Scientist: The target is a VOC domain-containing protein from Actinomycetes, possibly just one domain of it.

Target sequence: MASFIRNVSFDCADPYALAQFWSEVIGHPVHPDSAPGDTEVVIEPPQGPRLFFQAVPEVKIVKNRVHVCLQPGDRNRDAEVDRLVALGAQVFADRRTTDGDGWVVLLDPDGNEFCLTRP

Starting binder: SKERKRAGFKELRPLHVRYVEIIRNAPKSERARLIEEFAAKAVAILKKYGYDPEKKQEGRQILQRLRASLEQLLNQ

Modelled complex:
Amino acid sequence: MASFIRNVSFDCADPYALAQFWSEVIGHPVHPDSAPGDTEVVIEPPQGPRLFFQAVPEVKIVKNRVHVCLQPGDRNRDAEVDRLVALGAQVFADRRTTDGDGWVVLLDPDGNEFCLTRP
Amino acid sequence: SKERKRAGFKELRPLHVRYVEIIRNAPKSERARLIEEFAAKAVAILKKYGYDPEKKQEGRQILQRLRASLEQLLNQ
């Protein structure tokens, strides 16, 4: 058997704060033992890899070359962009097309790039 | 020790932020020296919180991570 993706790992300033953002993004709570100030925080959704958040001493200074790509669930993609921005994301590059194709690149609160693609 | 690591990171991050700005604005010929200047200050902080790189592998790993981050600016 081949390996499988166990974690998507986020290096960040505040694992608890960033995990709370991603908890709202994917609709799954942080691990119940989590507390503010923890240097490691985990989200374990029922499907897909764990999201693992780790405090690091350095700041991000170059763009990521690997990033998470989300597909909207049962929500309209434009409405999902609005929801993500309300949660604290920033639109970084809007590449949506009028035919419903394309994607949006967003930044999470730590500046990590992620995408929202077509349904 | 989780508390000491967290406190150490809280002191290290502002130092790292400052040196990213200093190094970006410095001539390329000065950048290696500035990284070494940063490293000396980072070692002092690591010692303060019990992560002396000469005594602790975790301290060496933290220092190496911080240096590697700034070294990305040598070729920009």

Colleague: All structures and binding effects here are computed, not measured, and may be mistaken.

Scientist: What happens with binder Arg6 to Lys, Val20 to Ile, Arg65 to Tyr and Gln72 to Asn?

Colleague: Predicted affinity is far lower, and no reliable pose emerges. In the parent, Arg65 on helix 3 forms salt bridges with target Asp11 and Glu58. Neutral tyrosine cannot supply those, which may matter, though four replacements share the blame.

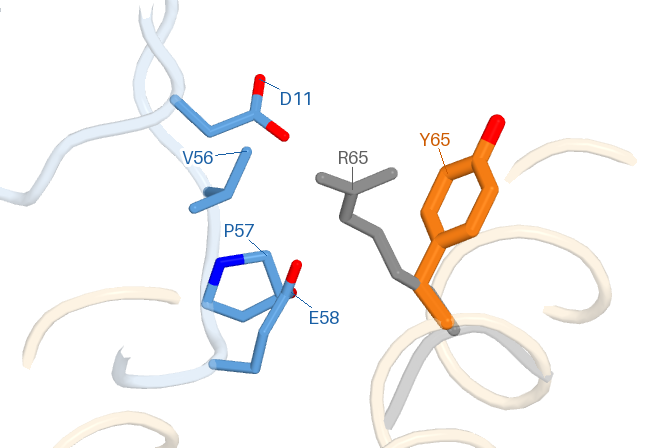
Arg65 to Tyr, overlaid on the parent's pose near target Asp11 and Glu58, with the old side chain gray, the new orange and target residues blue. Throughout, dashed lines are the polar contacts of just the one model drawn; some don't hold up in repeat predictions, and the text doesn't count them.

Scientist: And His16 to Val with Ser69 to Ile?

Colleague: This mutant underperforms badly in silico, with no dependable placement. His16 on helix 1 hydrogen-bonds to the backbone of target Val59, which valine's side chain cannot do. Ser69 lies against target Glu58, where isoleucine may be too bulky.

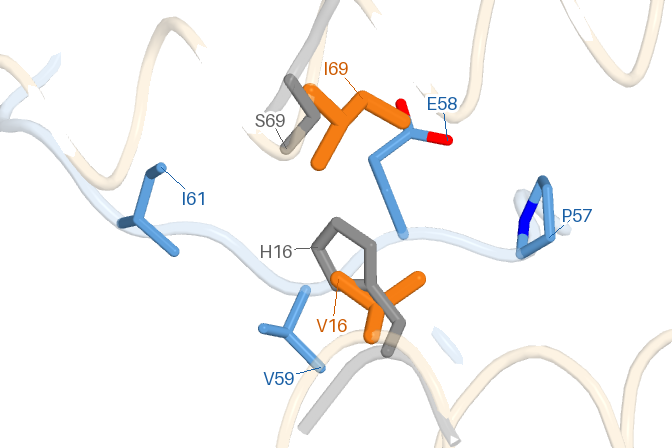
His16 to Val and Ser69 to Ile, overlaid on the parent's pose beside target Glu58 and Val59.

Scientist: What about Leu66 to Asn and Ser69 to Val?

Colleague: Predicted affinity is much lower and the pose uncertain. Leu66 normally rests on target Pro57 and Glu58, and polar asparagine is probably a poorer partner for the proline ring, though valine could also contribute.

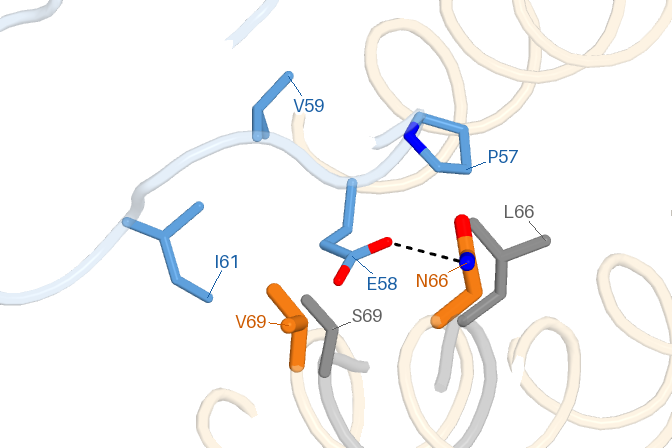
Ser69 to Val and Leu66 to Asn near target Pro57 and Glu58.

Scientist: How do Val20 to Met and Gln72 to Phe fare?

Colleague: They underperform in silico, without a trustworthy pose. The parent's Val20 touches target Ile61, while Gln72 grazes Ile61 and Val62. Both replacements suit a hydrophobic patch chemically, so their size may be the trouble.

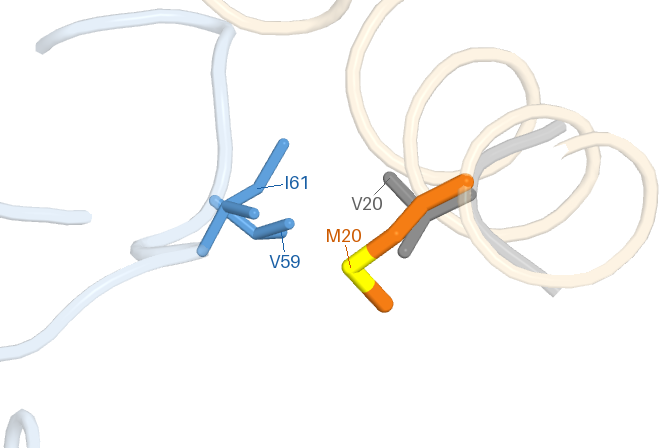
Val20 to Met near target Val59 and Ile61.

Scientist: Take Phe9 to Tyr, Arg13 to Ile, Val17 to Ile and Arg65 to Val.

Colleague: Predicted affinity is sharply lower, and the binder finds no convincing position. Phe9 ordinarily covers target Ala55, Val56 and Pro57, and Arg13 hydrogen-bonds to the backbone of target Val56 and Glu58. Removing both arginines plausibly costs major polar anchors.

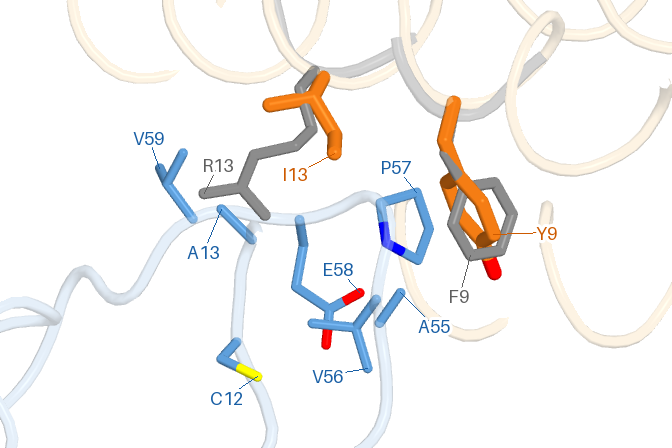
Arg13 to Ile and Phe9 to Tyr, overlaid on the parent's pose along target Ala55 to Val59.

Scientist: Leu12 to Tyr with Leu73 to Glu?

Colleague: The pair underperforms heavily in silico, leaving the pose unresolved. These leucines sit on target Pro57 and Ile61, respectively. Tyrosine may crowd the first contact, while glutamate would bring charge to the nonpolar second.

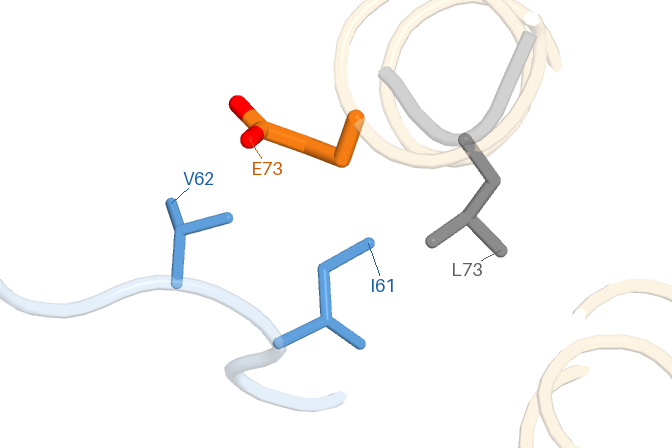
Leu73 to Glu, overlaid on the parent's pose near target Ile61 and Val62.

Scientist: What comes of Phe9 to Leu and Val20 to Trp?

Colleague: Far lower predicted affinity, with no credible pose. Leucine lacks the broad ring that spans target Ala55 to Pro57, and tryptophan may overfill the space beside target Ile61.

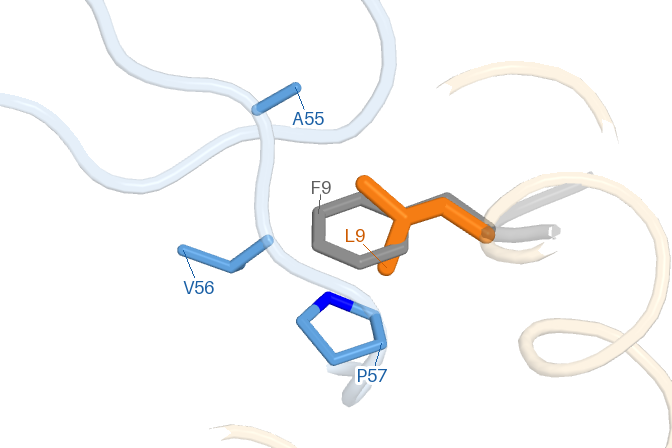
Phe9 to Leu, overlaid on the parent's pose beside target Ala55, Val56 and Pro57.

Scientist: And Val17 to Ala with Ala32 to Arg?

Colleague: This mutant outperforms in silico and becomes the parent. Alanine keeps valine's contact with target Val59, while position 32 on helix 2 has no stable target contact either way. Alanine's greater liking for helices might help, but the contacts don't explain the gain.

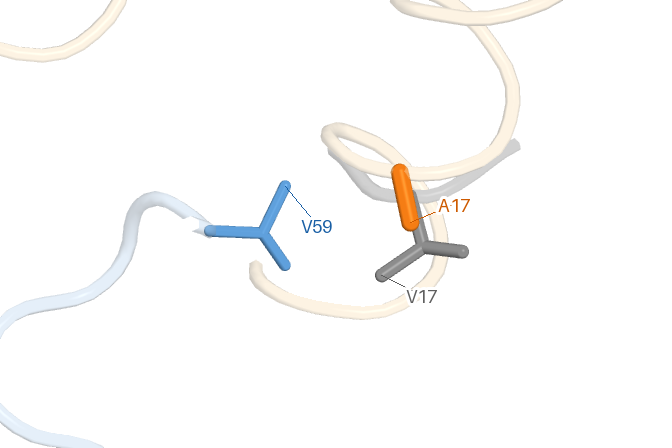
Val17 to Ala beside target Val59.

Scientist: What about Phe9 to Val, Arg13 to Leu, Leu66 to Tyr and Gln72 to Leu?

Colleague: Predicted affinity is much lower, and the placement is unreliable. The first three positions all meet target Pro57 in the parent. Losing both the aromatic ring and arginine's hydrogen bonds probably undermines the grip there.

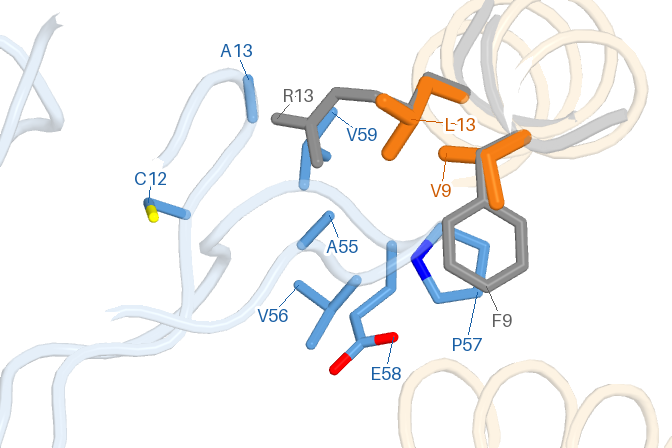
Arg13 to Leu and Phe9 to Val, overlaid on the parent's pose near target Ala13 and Pro57.

Scientist: How about Arg6 to Asn, Gly8 to Leu, Gln57 to Arg and Gln72 to Leu?

Colleague: Predicted affinity is higher, so all four carry forward. Asn6 only brushes target Gly37 and Thr39, giving up arginine's hydrogen bond to Gly37, and Arg13 loses its bond to the target Glu58 backbone. However, binder Lys2 gains a salt bridge with target Asp38. Leu72 grazes target Val62, while binder Leu8 and Arg57 make no lasting contact. No single replacement can claim the credit.

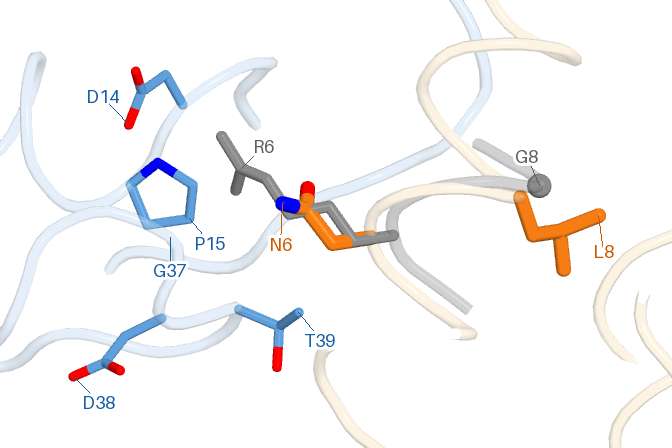
Arg6 to Asn and Gly8 to Leu near target Gly37, Asp38 and Thr39.

Scientist: What does Pro14 to Ala do alone?

Colleague: It outperforms in silico and is kept. Neither residue steadily touches the target, but proline disrupts helices, so alanine may let helix 1 settle. Neighbouring Arg13 gains a backbone-to-backbone hydrogen bond with target Pro57. Lys2 now touches target Gly37, and Leu72 reaches target Ile61 as His16 leaves it.

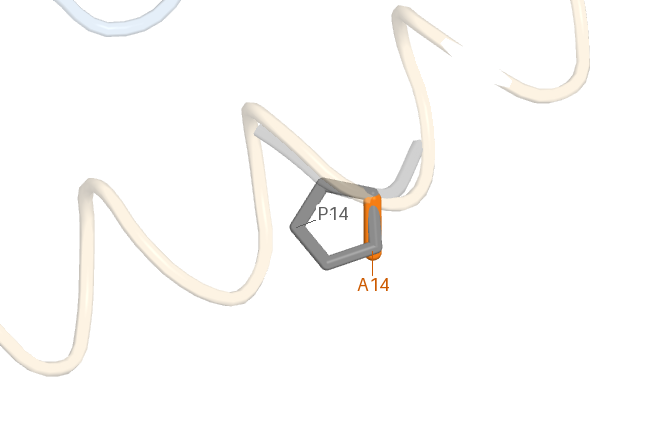
Pro14 to Ala, with no target residue near enough to draw.

Scientist: And Ser69 to Tyr?

Colleague: Predicted affinity is lower. Tyrosine still touches target Glu58, but His16's packing shifts from target Val59 to Ile61, Arg65 leaves target Pro57, and Leu72 leaves Ile61. The ring seems to displace its neighbours.

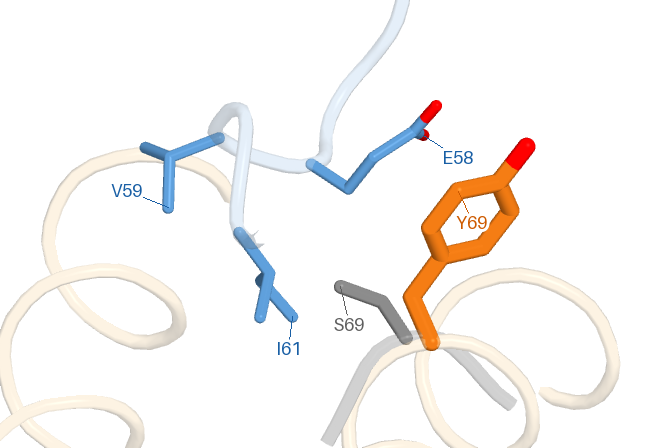
Ser69 to Tyr near target Glu58, Val59 and Ile61.

Scientist: What if Asn6 goes back to Arg?

Colleague: The reversal underperforms in silico. In the current parent, Asn6 hydrogen-bonds to the backbone of target Gly37; arginine merely rests there, and Leu72 loses target Val62. The shorter side chain apparently fits this arrangement better.

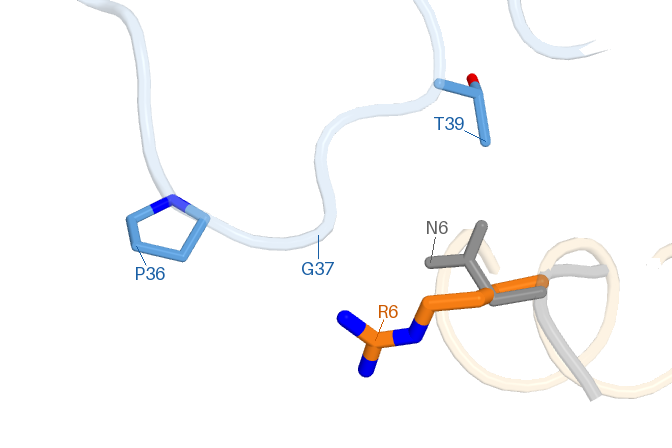
Asn6 to Arg near target Pro36, Gly37 and Thr39.

Scientist: Phe9 to Ile with Ala17 to Val?

Colleague: Predicted affinity is far lower. Both positions keep their partners, yet Arg65 loses its salt bridge to target Asp11, Lys2 slips off target Gly37, and Arg13 trades its backbone bond with target Pro57 for one to Glu58. The branched side chains may reseat the binder.

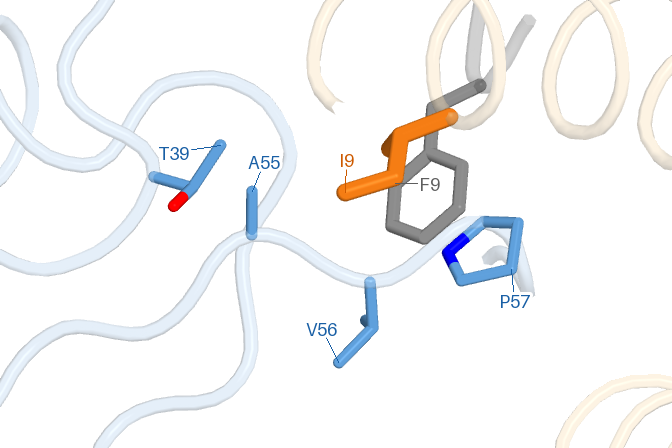
Phe9 to Ile beside target Ala55, Val56 and Pro57.

Scientist: Consider Arg13 to Val, Ala17 to Met, Arg65 to Met and Leu72 to Thr.

Colleague: They underperform severely in silico and yield no clear pose. Valine cannot make Arg13's side-chain hydrogen bonds, nor can methionine pair with target Asp11 and Glu58. Those are likely costs, though the other replacements may add to them.

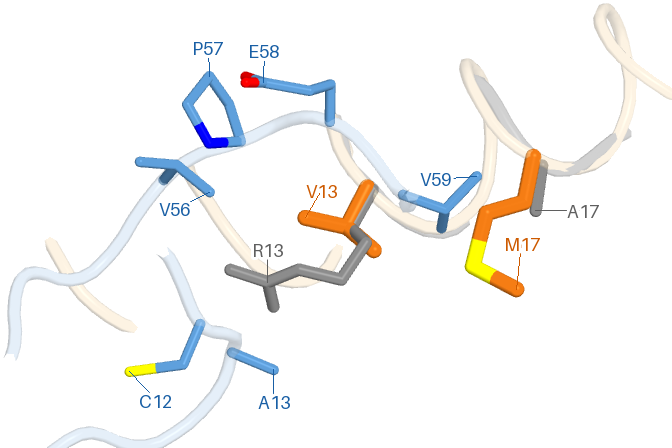
Arg13 to Val and Ala17 to Met, overlaid on the parent's pose along target Val56 to Val59.

Scientist: What about Val20 to Glu?

Colleague: Predicted affinity is lower. Glutamate retains the contact with target Ile61, and His16 joins it there, but a charge against that nonpolar side chain is probably unfavorable.

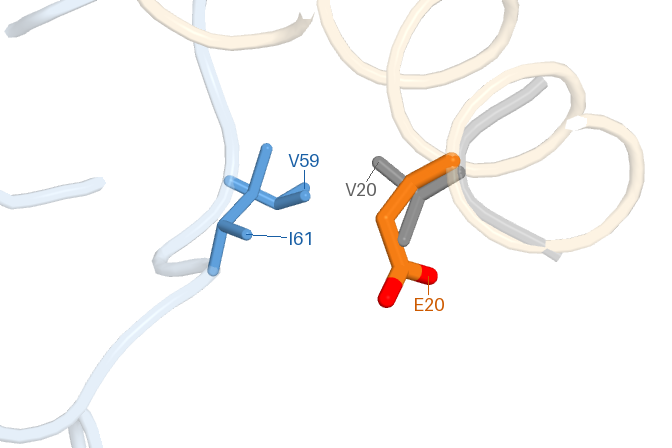
Val20 to Glu near target Val59 and Ile61.

Scientist: And Phe9 to Met with Arg13 to Gln?

Colleague: This mutant underperforms by a wide margin in silico. Of phenylalanine's partners, methionine keeps only target Pro57. Glutamine still touches target Ala13 and Pro57 but loses Val59 and the hydrogen bonds. Binder Lys2 and Ala17 also shed contacts, suggesting that helix 1 loosens.

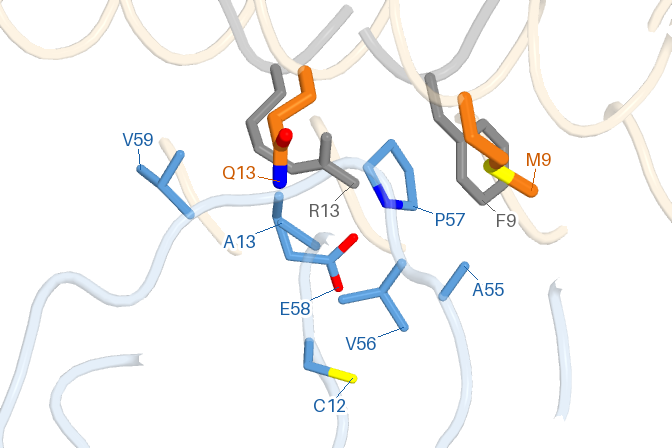
Arg13 to Gln and Phe9 to Met near target Ala13, Val56 and Pro57.

Scientist: How does Leu66 to Phe compare?

Colleague: Its predicted affinity is lower. The ring keeps leucine's contacts with target Pro57 and Glu58, but adjacent Arg65 loses target Val56, Pro57 and the Asp11 salt bridge. Extra bulk probably nudges the arginine aside.

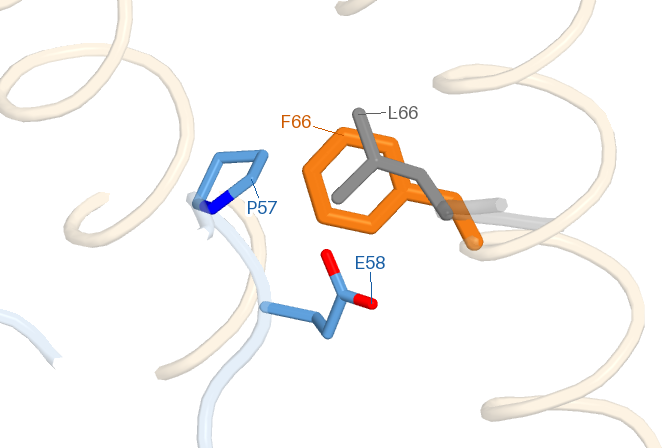
Leu66 to Phe beside target Pro57 and Glu58.

Scientist: And His16 to Tyr?

Colleague: It underperforms greatly in silico. Tyrosine touches target Glu58, Val59 and now Ile61, but forfeits the hydrogen bond to Val59's backbone. Binder Arg13, Ala17 and Arg65 lose contacts too. Histidine's compact ring seems to put a donor where the longer tyrosine cannot.

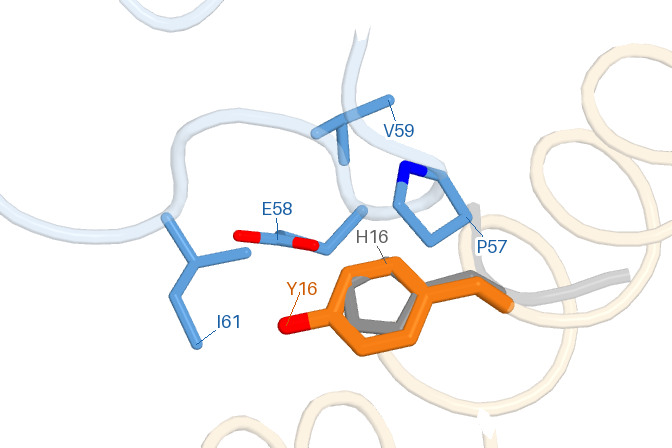
His16 to Tyr along target Pro57, Glu58, Val59 and Ile61.

Scientist: Which design comes out best overall?

Colleague: The parent carrying Asn6, Leu8, Ala14, Ala17, Arg32, Arg57 and Leu72. Its predicted affinity is far higher than the starting design's, and its interface is modelled with confidence.

Final binder: SKERKNALFKELRALHARYVEIIRNAPKSERRRLIEEFAAKAVAILKKYGYDPEKKREGRQILQRLRASLELLLNQ

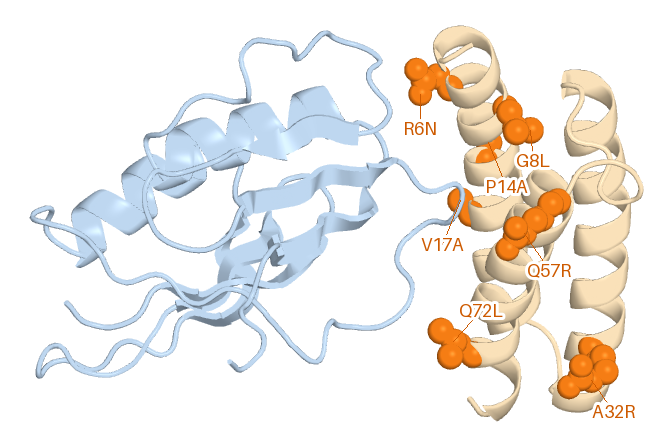
The final complex, with the target pale blue, the binder pale orange and side chains that differ from the start as orange spheres.

Scientist: So what does this target want from a binder?

Colleague: The predictions favor two helices gripping the target from Ala55 to Val62. On the binder, Arg13, His16 and Arg24 hydrogen-bond to that stretch's backbone, while Arg65 pairs with target Asp11 and Glu58. Phe9 provides a broad ring, leucines at 12, 66, 72 and 73 add nonpolar packing, and Lys2 and Asn6 hold target Gly37 and Asp38. Several of these preferences rest only on contacts or grouped replacements.

The predictions also favor small residues at 17 and 69, a compact nonpolar one at 20, and alanine over proline at 14. They argue against larger rings at 16, 66 or 69, a negative charge beside target Ile61, and giving up Phe9, Arg13 or Arg65.